# Antibody variants against an HTH arsR-type domain-containing protein

The target, an HTH arsR-type domain-containing protein from Cyanobacteriota: MDVLAEYFKVFSEPNRLAVLDALRDGPLNVTAVVEHTGLSQALVSKHLKLLTIAGVVQRRPQGSLVFYEVSDRAVFRLITQAEKLLLATRRQQLDALAASL

The starting antibody Fv, with VH and VL each numbered sequentially: VH: EVQLVESGGGLVQPGGSLRLSCAASGFIFSLFNMNWVRQAPGKGLEWVSYINYRLGAAYYADSVKGRFTISRDNAKNSLYLQMNSLRAEDTAVYYCARLGARFPDDDDEDDKDYWGQGTLVTVSS VL: DIVMTQSPLSLPVTPGEPASISCRSSQSLLLFNGYNYLDWYLQKPGQSPQLLIYLASNRDSGVPDRFSGSGSGTDFTLKISRVEAEDVGVYYCMQSRDGRTFGQGTRLEIK

Computed backbone of the complex, before any changes:
């Protein structure tokens, strides 16, 4: 199994990307991530577990609450760069269509 | 360069409605969370609303919840604030803002704060 | 529900003298990651707010060295070592630990 390919699969689910994005400003517990994403608690918990297993997020017990935080904030720069590349490609496609009309 | 330009302010009677717009340029608007912050004349700043860029989840200060609706149109690089059931205490300059989370070990130009010039809303009989 | 309280609310200062502004939060702004989620903004007359200090003690780019922030938990201070004419305006602290809440502002004036 290609290790890099498996890493990118972690980011191939839109709800999981939204859960990850909620942690951009610092650690949150599940309830706060639910508030930030508008997703169900079950779905948020599922994606936090998958992100934790992948090492993208770390689980931080703090008393009676469990917080999650990103392991390395560089993950957000990776995702943003991918988004910028995608938008540049779509703009090129739209410009090409407009020129053909 | 990043610019945020608010418009749509004006004089409106209590109970009325008004829609504010914010035109964004100089950055990829669709990739950023956006905020409205207001300032009553001679008073301090009050955060009003926030919209998430990925799923469009919106958050509101208690003072405006149920009356104001934040929205965005990524195709037009525009942020909106629909204000209904306006009250005298809603009189303020309304700022559009891109507010980033800054961290000293992760200094990214995309995390810099930018504010518009503001648009005045006056709610008066 | 975090309340931010600034003092003083009005601060007349002679040019060249130091200034100090206090900000107190109703709840701790320190998280276990070691950061205090407290920012300082300046709003000069007729202008939009601009960030000065983030996470209690870090100057934003382009902010002069005469500005410094300190404090932790619930008590924070902004200091200006030598006030200059361009420093006139209203200074706000803002918490970003749970939503965003500004203090009432401190109006700095040259006397």
């Amino acid at each position: 199994m290609d290790v890099l390919a498996e890493y990118f699969k972690v980011f191939s689910e839109p709800n999981r990307l939204a859960v990850l994005d909620a942690l951009r400003d610092g650690p949150l517990n599940v309830t706060a991530v639910v508030e930030h994403t508008g997703l169900s608690q079950a779905l948020v918990s599922k994606h936090l577990k998958l992100l934790t297993i992948a090492g993208v997020v770390q689980r931080r017990p703090q008393g009676s609450l469990v917080f999650y935080e990103v392991s390395d904030r560089a993950v957000f720069r990776l995702i943003t760069q991918a988004e910028k590349l995608l938008l540049a490609t779509r703009r090129q496609q739209l410009d090409a269509l407009a020129a053909s009309l | 360069e990043v610019q945020l330009v608010e418009s749509g302010g004006g004089l409106v009677q209590p109970g009325g409605s008004l829609r504010l717009s914010c035109a964004a340029s100089g950055f990829i608007f669709s990739l950023f969370n956006m905020n409205w912050v207001r300032q009553a004349p001679g008073k301090g700043l009050e955060w009003v609303s926030y919209i998430n860029y990925r799923l469009g989840a919106a958050y509101y200060a208690d003072s405006v919840k149920g009356r104001f609706t934040i929205s965005r149109d990524n195709a037009k690089n525009s942020l909106y604030l629909q204000m209904n059931s306006l009250r005298a205490e809603d009189t303020a300059v309304y700022y559009c803002a891109r507010l980033g989370a800054r961290f000293p070990d992760d200094d990214d130009e995309d995390d810099k704060d930018y504010w518009g010039q503001g648009t005045l809303v006056t709610v008066s009989s | 529900d975090i309340v931010m309280t600034q003092s003083p609310l009005s601060l007349p200062v002679t040019p060249g003298e130091p200034a100090s502004i206090s900000c107190r939060s109703s709840q701790s702004l320190l998280l276990f990651n070691g950061y205090n989620y407290l920012d300082w903004y300046l709003q000069k007359p007729g202008q939009s707010p601009q960030l000065l200090i983030y996470l209690a003690s870090n100057r934003d780019s382009g902010v002069p060295d005469r500005f410094s922030g300190s404090g932790s938990g619930t008590d924070f201070t902004l200091k200006i070592s030598r006030v200059e004419a361009e420093d006139v305006g209203v200074y706000y602290c803002m918490q970003s630990r749970d939503g965003r809440t500004f203090g009432q502002g401190t109006r700095l004036e040259i006397k």

All structures and changes in binding described here were predicted, not measured.

## VH p.Leu31His and VL p.Asn33Met

This pair of swaps made predicted binding much weaker than in the starting design. VH Leu31 had rested against target Glu83 and Leu87, and VL Asn33 against target Pro27. The mutant could not be placed reliably on the target, so its contacts offered no explanation.

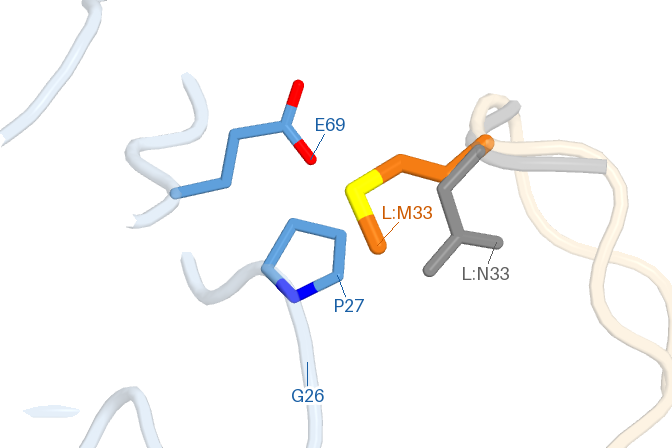
VL p.Asn33Met overlaid on the earlier pose near target Gly26, Pro27 and Glu69, with the old side chain gray, the new one orange and target residues blue. The close-ups each come from a single predicted structure, whose polar contacts are dashed; the discussion ignores those that don't recur across predictions.

## VH p.Arg54Ile and p.Asp106Tyr

Predicted affinity fell with these swaps. Ile54 kept the arginine's packing against target Leu17, Ala18 and Asp21 but lost its salt bridges to Asp21 and Glu83. Tyr106 lay against target Arg73 and Arg77, which the aspartate had paired with by charge. Packing was probably a poor substitute for these ion pairs.

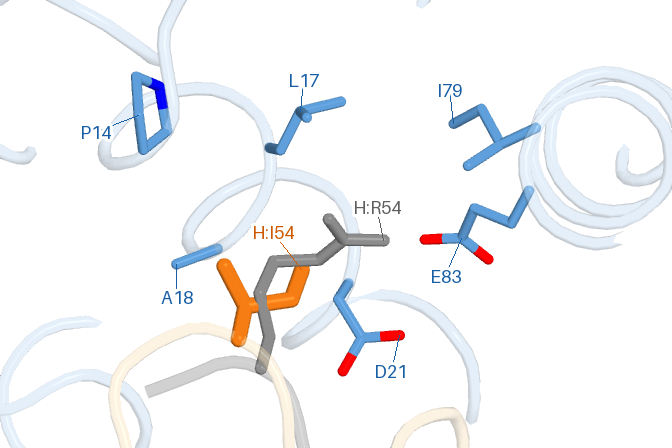
VH p.Arg54Ile beside target Leu17, Ala18, Asp21 and Glu83.

## VH p.Arg54Tyr and p.Phe103Gly

The modelled interaction became far weaker in this mutant, and no dependable pose emerged. Tyrosine lacked the charge of VH Arg54, while glycine removed the ring that had touched target Asp25 and Arg73. Either loss could have been responsible.

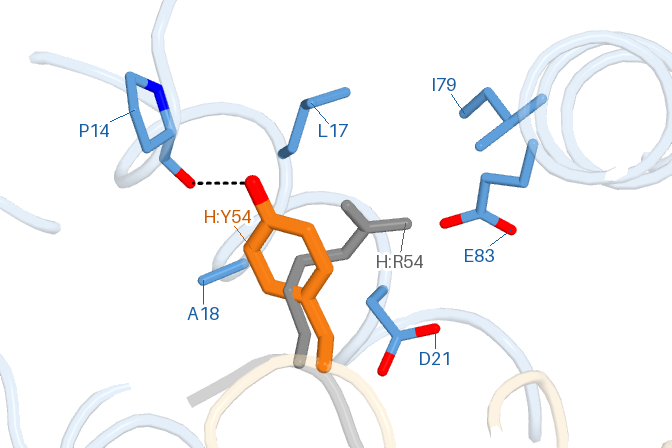
VH p.Arg54Tyr near target Leu17, Ala18, Asp21 and Glu83.

## VH p.Asp106Lys and p.Asp111Asn

These two CDR-H3 swaps were expected to hurt binding. Asp106 had formed salt bridges with target Arg73 and Arg77, and Asp111 had grazed Arg73; neither replacement held a steady contact. Making the loop more positive probably suited this arginine-rich surface poorly.

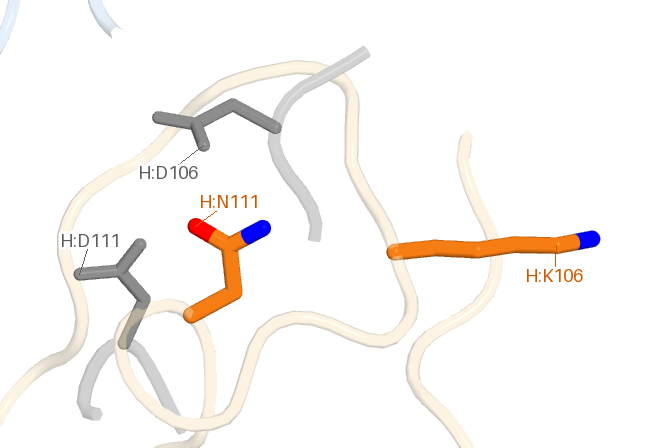
VH p.Asp106Lys and p.Asp111Asn, with the old binder overlaid on the new pose and no target residue close enough to draw.

## VH p.Tyr53Arg and p.Asp111Tyr

Predicted affinity rose with this pair. In CDR-H2, Tyr53 had hydrogen-bonded to target Asp21, whereas Arg53 formed salt bridges with both Asp21 and Glu83. Tyr111 packed against target Arg24 and hydrogen-bonded to Thr80, where the aspartate had offered little. Either swap might have contributed, and both were carried forward in what became the best design so far.

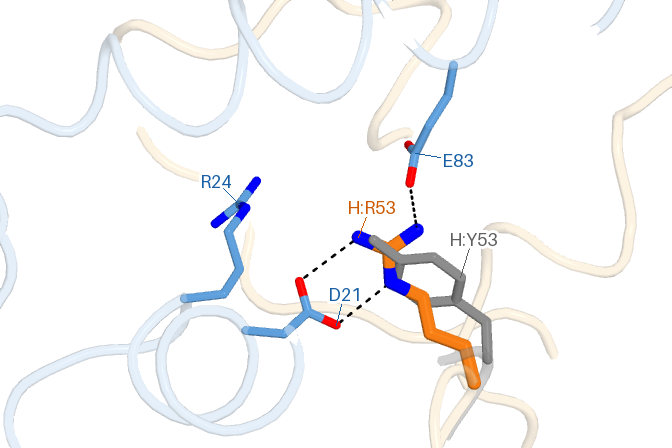
VH p.Tyr53Arg beside target Asp21, Arg24 and Glu83.

## VH p.Arg53Tyr and p.Tyr111Asn

Against that design, this mutant had weaker predicted binding. Tyr53 regained its hydrogen bond to target Asp21 at the cost of two salt bridges, and Asn111 lost the contacts with target Arg24 and Thr80. This supported the preceding pair of swaps without separating their effects.

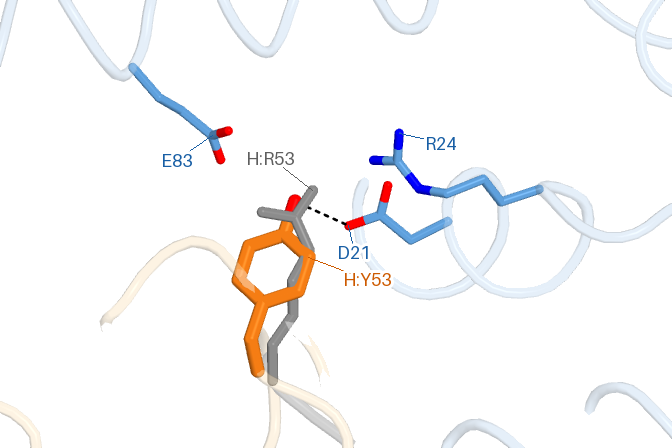
VH p.Arg53Tyr beside target Asp21, Arg24 and Glu83.

## VH p.Ala57Asn, VH p.Ala101Tyr and VL p.Phe32Asn

Together these swaps lowered predicted affinity sharply. VH Asn57 added hydrogen bonds to the target backbone, but VH Tyr101 lost the alanine's backbone bond to target Arg24. VL Phe32 had covered target Pro27, Arg60, Gln62 and Phe67; asparagine reached only Pro61 and Gln62. The new hydrogen bonds apparently could not offset the losses.

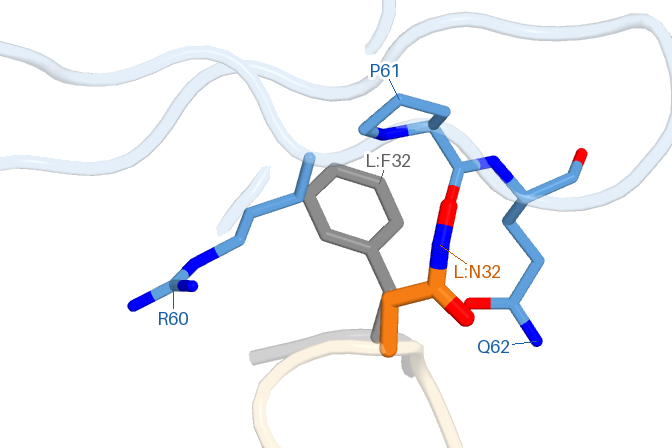
VL p.Phe32Asn near target Arg60, Pro61 and Gln62, with the old binder overlaid on the new pose.

## VH p.Phe32His and VL p.Arg97Phe

Predicted binding was essentially unchanged by this pair, which was not retained. Neither position touched the target steadily before or after, which probably explained the tolerance.

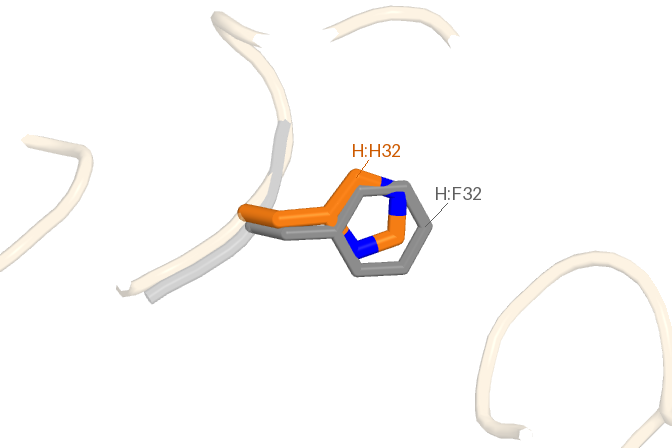
VH p.Phe32His, with no target residue close enough to draw.

## VH p.Tyr59Ser, p.Ala101Trp and p.Phe103Glu

With these three swaps, the modelled interaction weakened. Ser59 lost the tyrosine's packing and hydrogen bonds at target Glu35 and His36. Trp101 touched target Asp25 and Arg73 but gave up the backbone bond to Arg24. Glu103 left target Asp25 and formed no salt bridge with Arg73, despite their opposite charges.

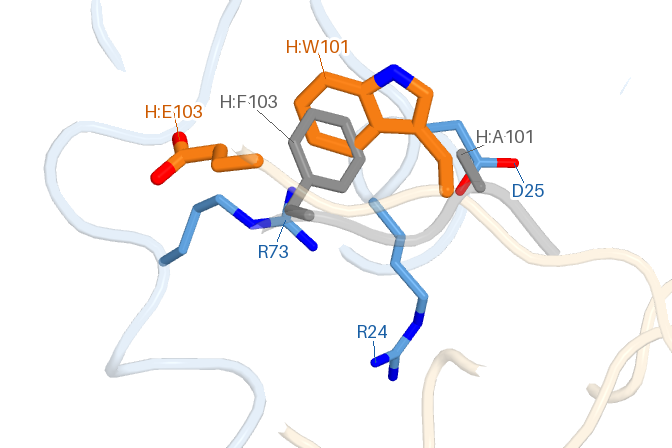
VH p.Ala101Trp and p.Phe103Glu near target Arg24, Asp25 and Arg73.

## VH p.Gly100Tyr and p.Phe103Tyr

These CDR-H3 swaps were expected to help binding. Tyr100 packed against target Arg24, where glycine had made no steady contact. Tyr103 preserved the phenylalanine's packing and added a hydrogen bond to the target Asp25 backbone. VH Ala101 and VL Arg100 also gained bonds to Asp25, perhaps helping to offset salt bridges lost elsewhere. Both tyrosines joined the best design so far.

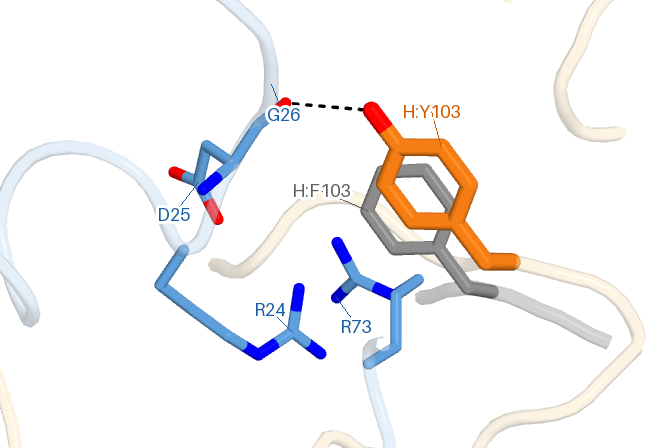
VH p.Phe103Tyr beside target Arg24, Asp25, Gly26 and Arg73.

## VH p.Phe32His, VH p.Ala101Gly and VL p.Gly99Arg

This combination strengthened predicted binding. In CDR-L3, VL Arg99 formed a salt bridge with target Glu35 from a previously idle position. VH Gly101 kept the backbone bonds to target Arg24 and Asp25, and VH Arg54 recovered its bridge to target Asp21. VH His32 again made no steady contact. The added ion pairs were a plausible cause, and all three swaps were carried forward.

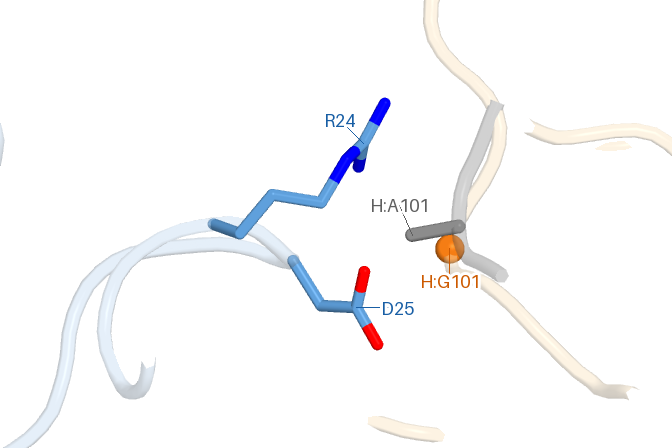
VH p.Ala101Gly beside target Arg24 and Asp25.

## VH p.Arg54Asn and VL p.Asn33Leu

Relative to the updated design, predicted affinity dropped steeply. Short, neutral VH Asn54 only brushed target Ala18 and Asp21, losing the arginine's packing and both salt bridges, the likeliest cause. VL Leu33 also lost the asparagine's faint contacts with target Pro27 and Glu69.

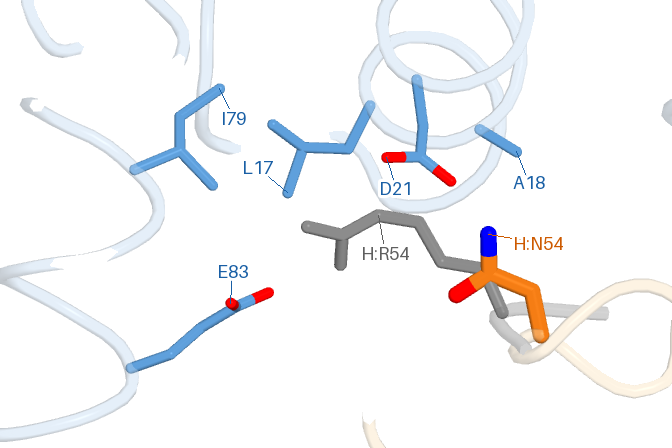
VH p.Arg54Asn near target Leu17, Ala18, Asp21 and Glu83.

## VL p.Leu31Phe and p.Phe32His

These neighboring CDR-L1 swaps left predicted affinity about level and were not kept. His32 gave up the phenylalanine's packing and made only a backbone bond to target Gln62. However, Phe31 spread from target Pro27 onto Arg60, Gln62 and Phe67, suggesting that either position could supply the ring for this patch.

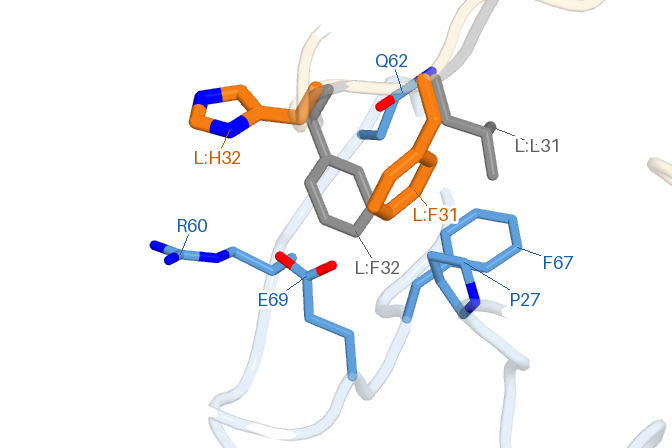
VL p.Leu31Phe and p.Phe32His beside target Pro27, Arg60, Gln62, Phe67 and Glu69.

## VH p.Arg54Tyr, VL p.Leu31Asn and VL p.Phe32Trp

Predicted binding was far weaker for this mutant. VH Tyr54 packed where the arginine had, but could not form its salt bridges. VL Asn31 still touched target Pro27, while VL Trp32, despite its size, lost target Gln62 and Phe67. Both the missing charge and the poorer ring fit may have mattered.

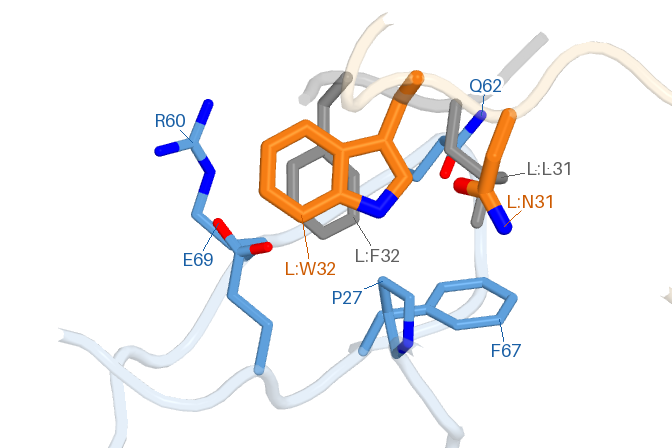
VL p.Leu31Asn and p.Phe32Trp near target Pro27, Arg60, Gln62, Phe67 and Glu69.

## VL p.Asn33Met and p.Tyr37Glu

The modelled interaction weakened greatly with this pair, although both original residues had only skimmed the target. Met33 made no steady contact, and Glu37 placed a negative charge near target Asp25. VH Tyr103 also lost its hold on Asp25, so the damage may have been partly indirect.

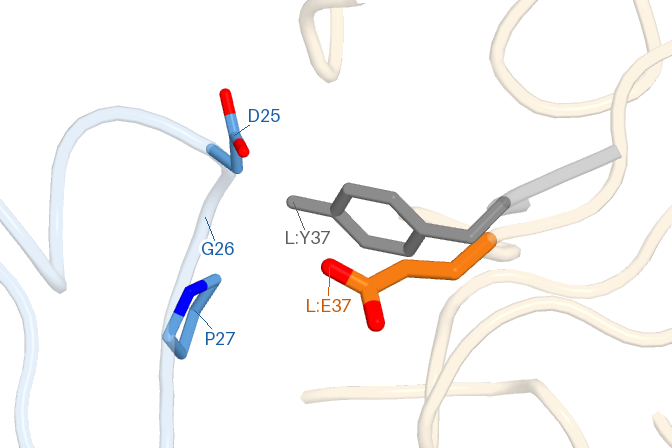
VL p.Tyr37Glu beside target Asp25, Gly26 and Pro27.

## VH p.Asp106Tyr and p.Tyr111Glu

These swaps reduced predicted affinity. Glu111 took over the salt bridges that Asp106 had made with target Arg24 and Arg73, while Tyr106 lay against Arg73 and Arg77. Moving the charge was apparently not an even trade: VH Arg54, Gly101 and Asp105 each lost a bond to the target.

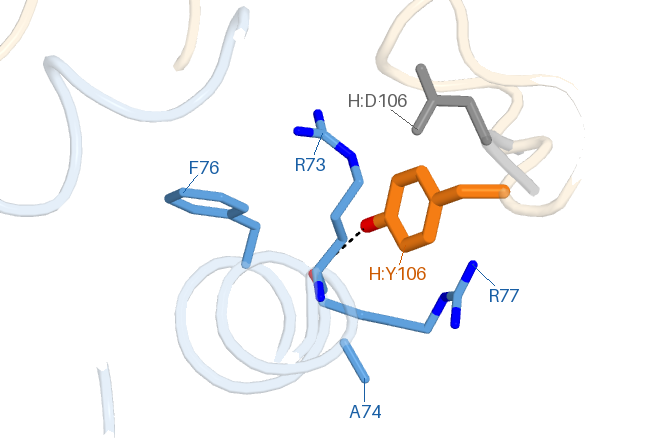
VH p.Asp106Tyr near target Arg73, Phe76 and Arg77, with the old binder overlaid on the new pose.

## VH p.Tyr100Phe, VH p.Asp106Asn and VL p.Tyr37Ile

This trio was expected to hurt binding severely. VH Phe100 still packed against target Arg24, but neutral VH Asn106 lost the salt bridges to Arg24 and Arg73. VL Ile37 lost the tyrosine's light contact with the target, and VH Tyr103 again released target Asp25, hinting that VL Tyr37 had supported that contact.

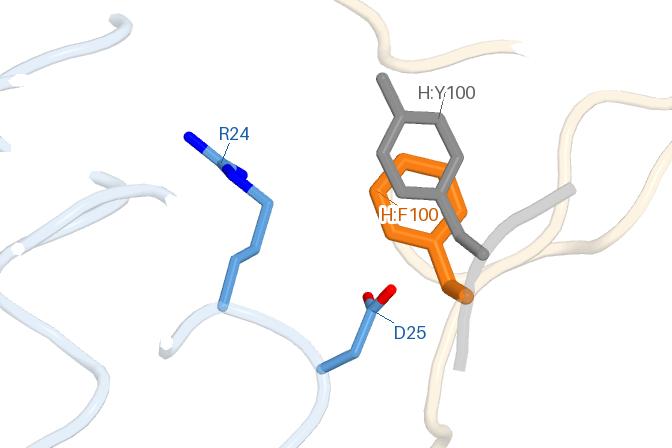
VH p.Tyr100Phe beside target Arg24 and Asp25.

## The best design overall

The best design carried VH p.Phe32His, p.Tyr53Arg, p.Gly100Tyr, p.Ala101Gly, p.Phe103Tyr and p.Asp111Tyr, together with VL p.Gly99Arg. Its predicted binding was much stronger than the starting design's, and its interface was modelled with confidence.

Its sequence: VH: EVQLVESGGGLVQPGGSLRLSCAASGFIFSLHNMNWVRQAPGKGLEWVSYINRRLGAAYYADSVKGRFTISRDNAKNSLYLQMNSLRAEDTAVYYCARLYGRYPDDDDEDYKDYWGQGTLVTVSS VL: DIVMTQSPLSLPVTPGEPASISCRSSQSLLLFNGYNYLDWYLQKPGQSPQLLIYLASNRDSGVPDRFSGSGSGTDFTLKISRVEAEDVGVYYCMQSRDRRTFGQGTRLEIK

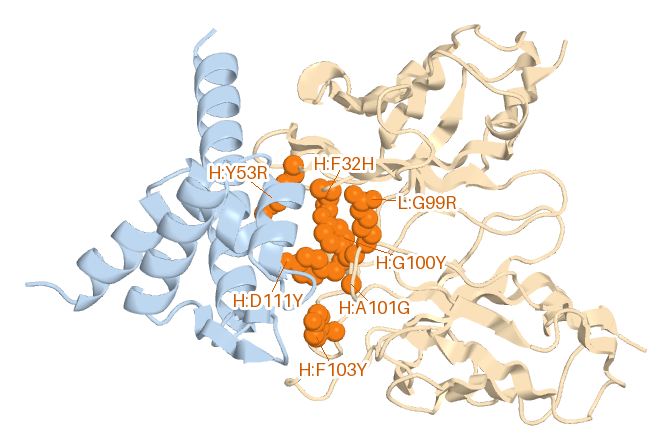
The whole final complex, with the target pale blue, the binder pale orange and side chains that differ from the start shown as orange spheres.

## What the predictions favored for this target

Because swaps were always combined, preferences at single positions remained inferences. The clearest was for matching charges. The predictions favored arginines at VH 53 and 54 against target Asp21 and Glu83, and at VL 99 and 100 against target Glu35 and Asp25. Aspartates at VH 105 and 106 suited the target's Arg24, Arg73 and Arg77 cluster, and VH Asp110 paired with target Lys84.

Aromatic side chains supplied much of the packing: VH Tyr100 and Tyr111 on target Arg24, VH Tyr103 on target Asp25 and Arg73, and VH Tyr59 on target Glu35 and His36. A phenylalanine at VL 32, or alternatively VL 31, covered the patch around target Pro27 and Phe67. A small residue at VH 101 preserved backbone bonding to target Arg24.

The predictions argued against removing the charge at VH 54 or 106, placing a bulky ring at VH 101, or leaving the target Phe67 patch uncovered. They also urged caution at VL Asn33 and Tyr37: despite their light contacts, every mutant that altered either had much weaker predicted binding.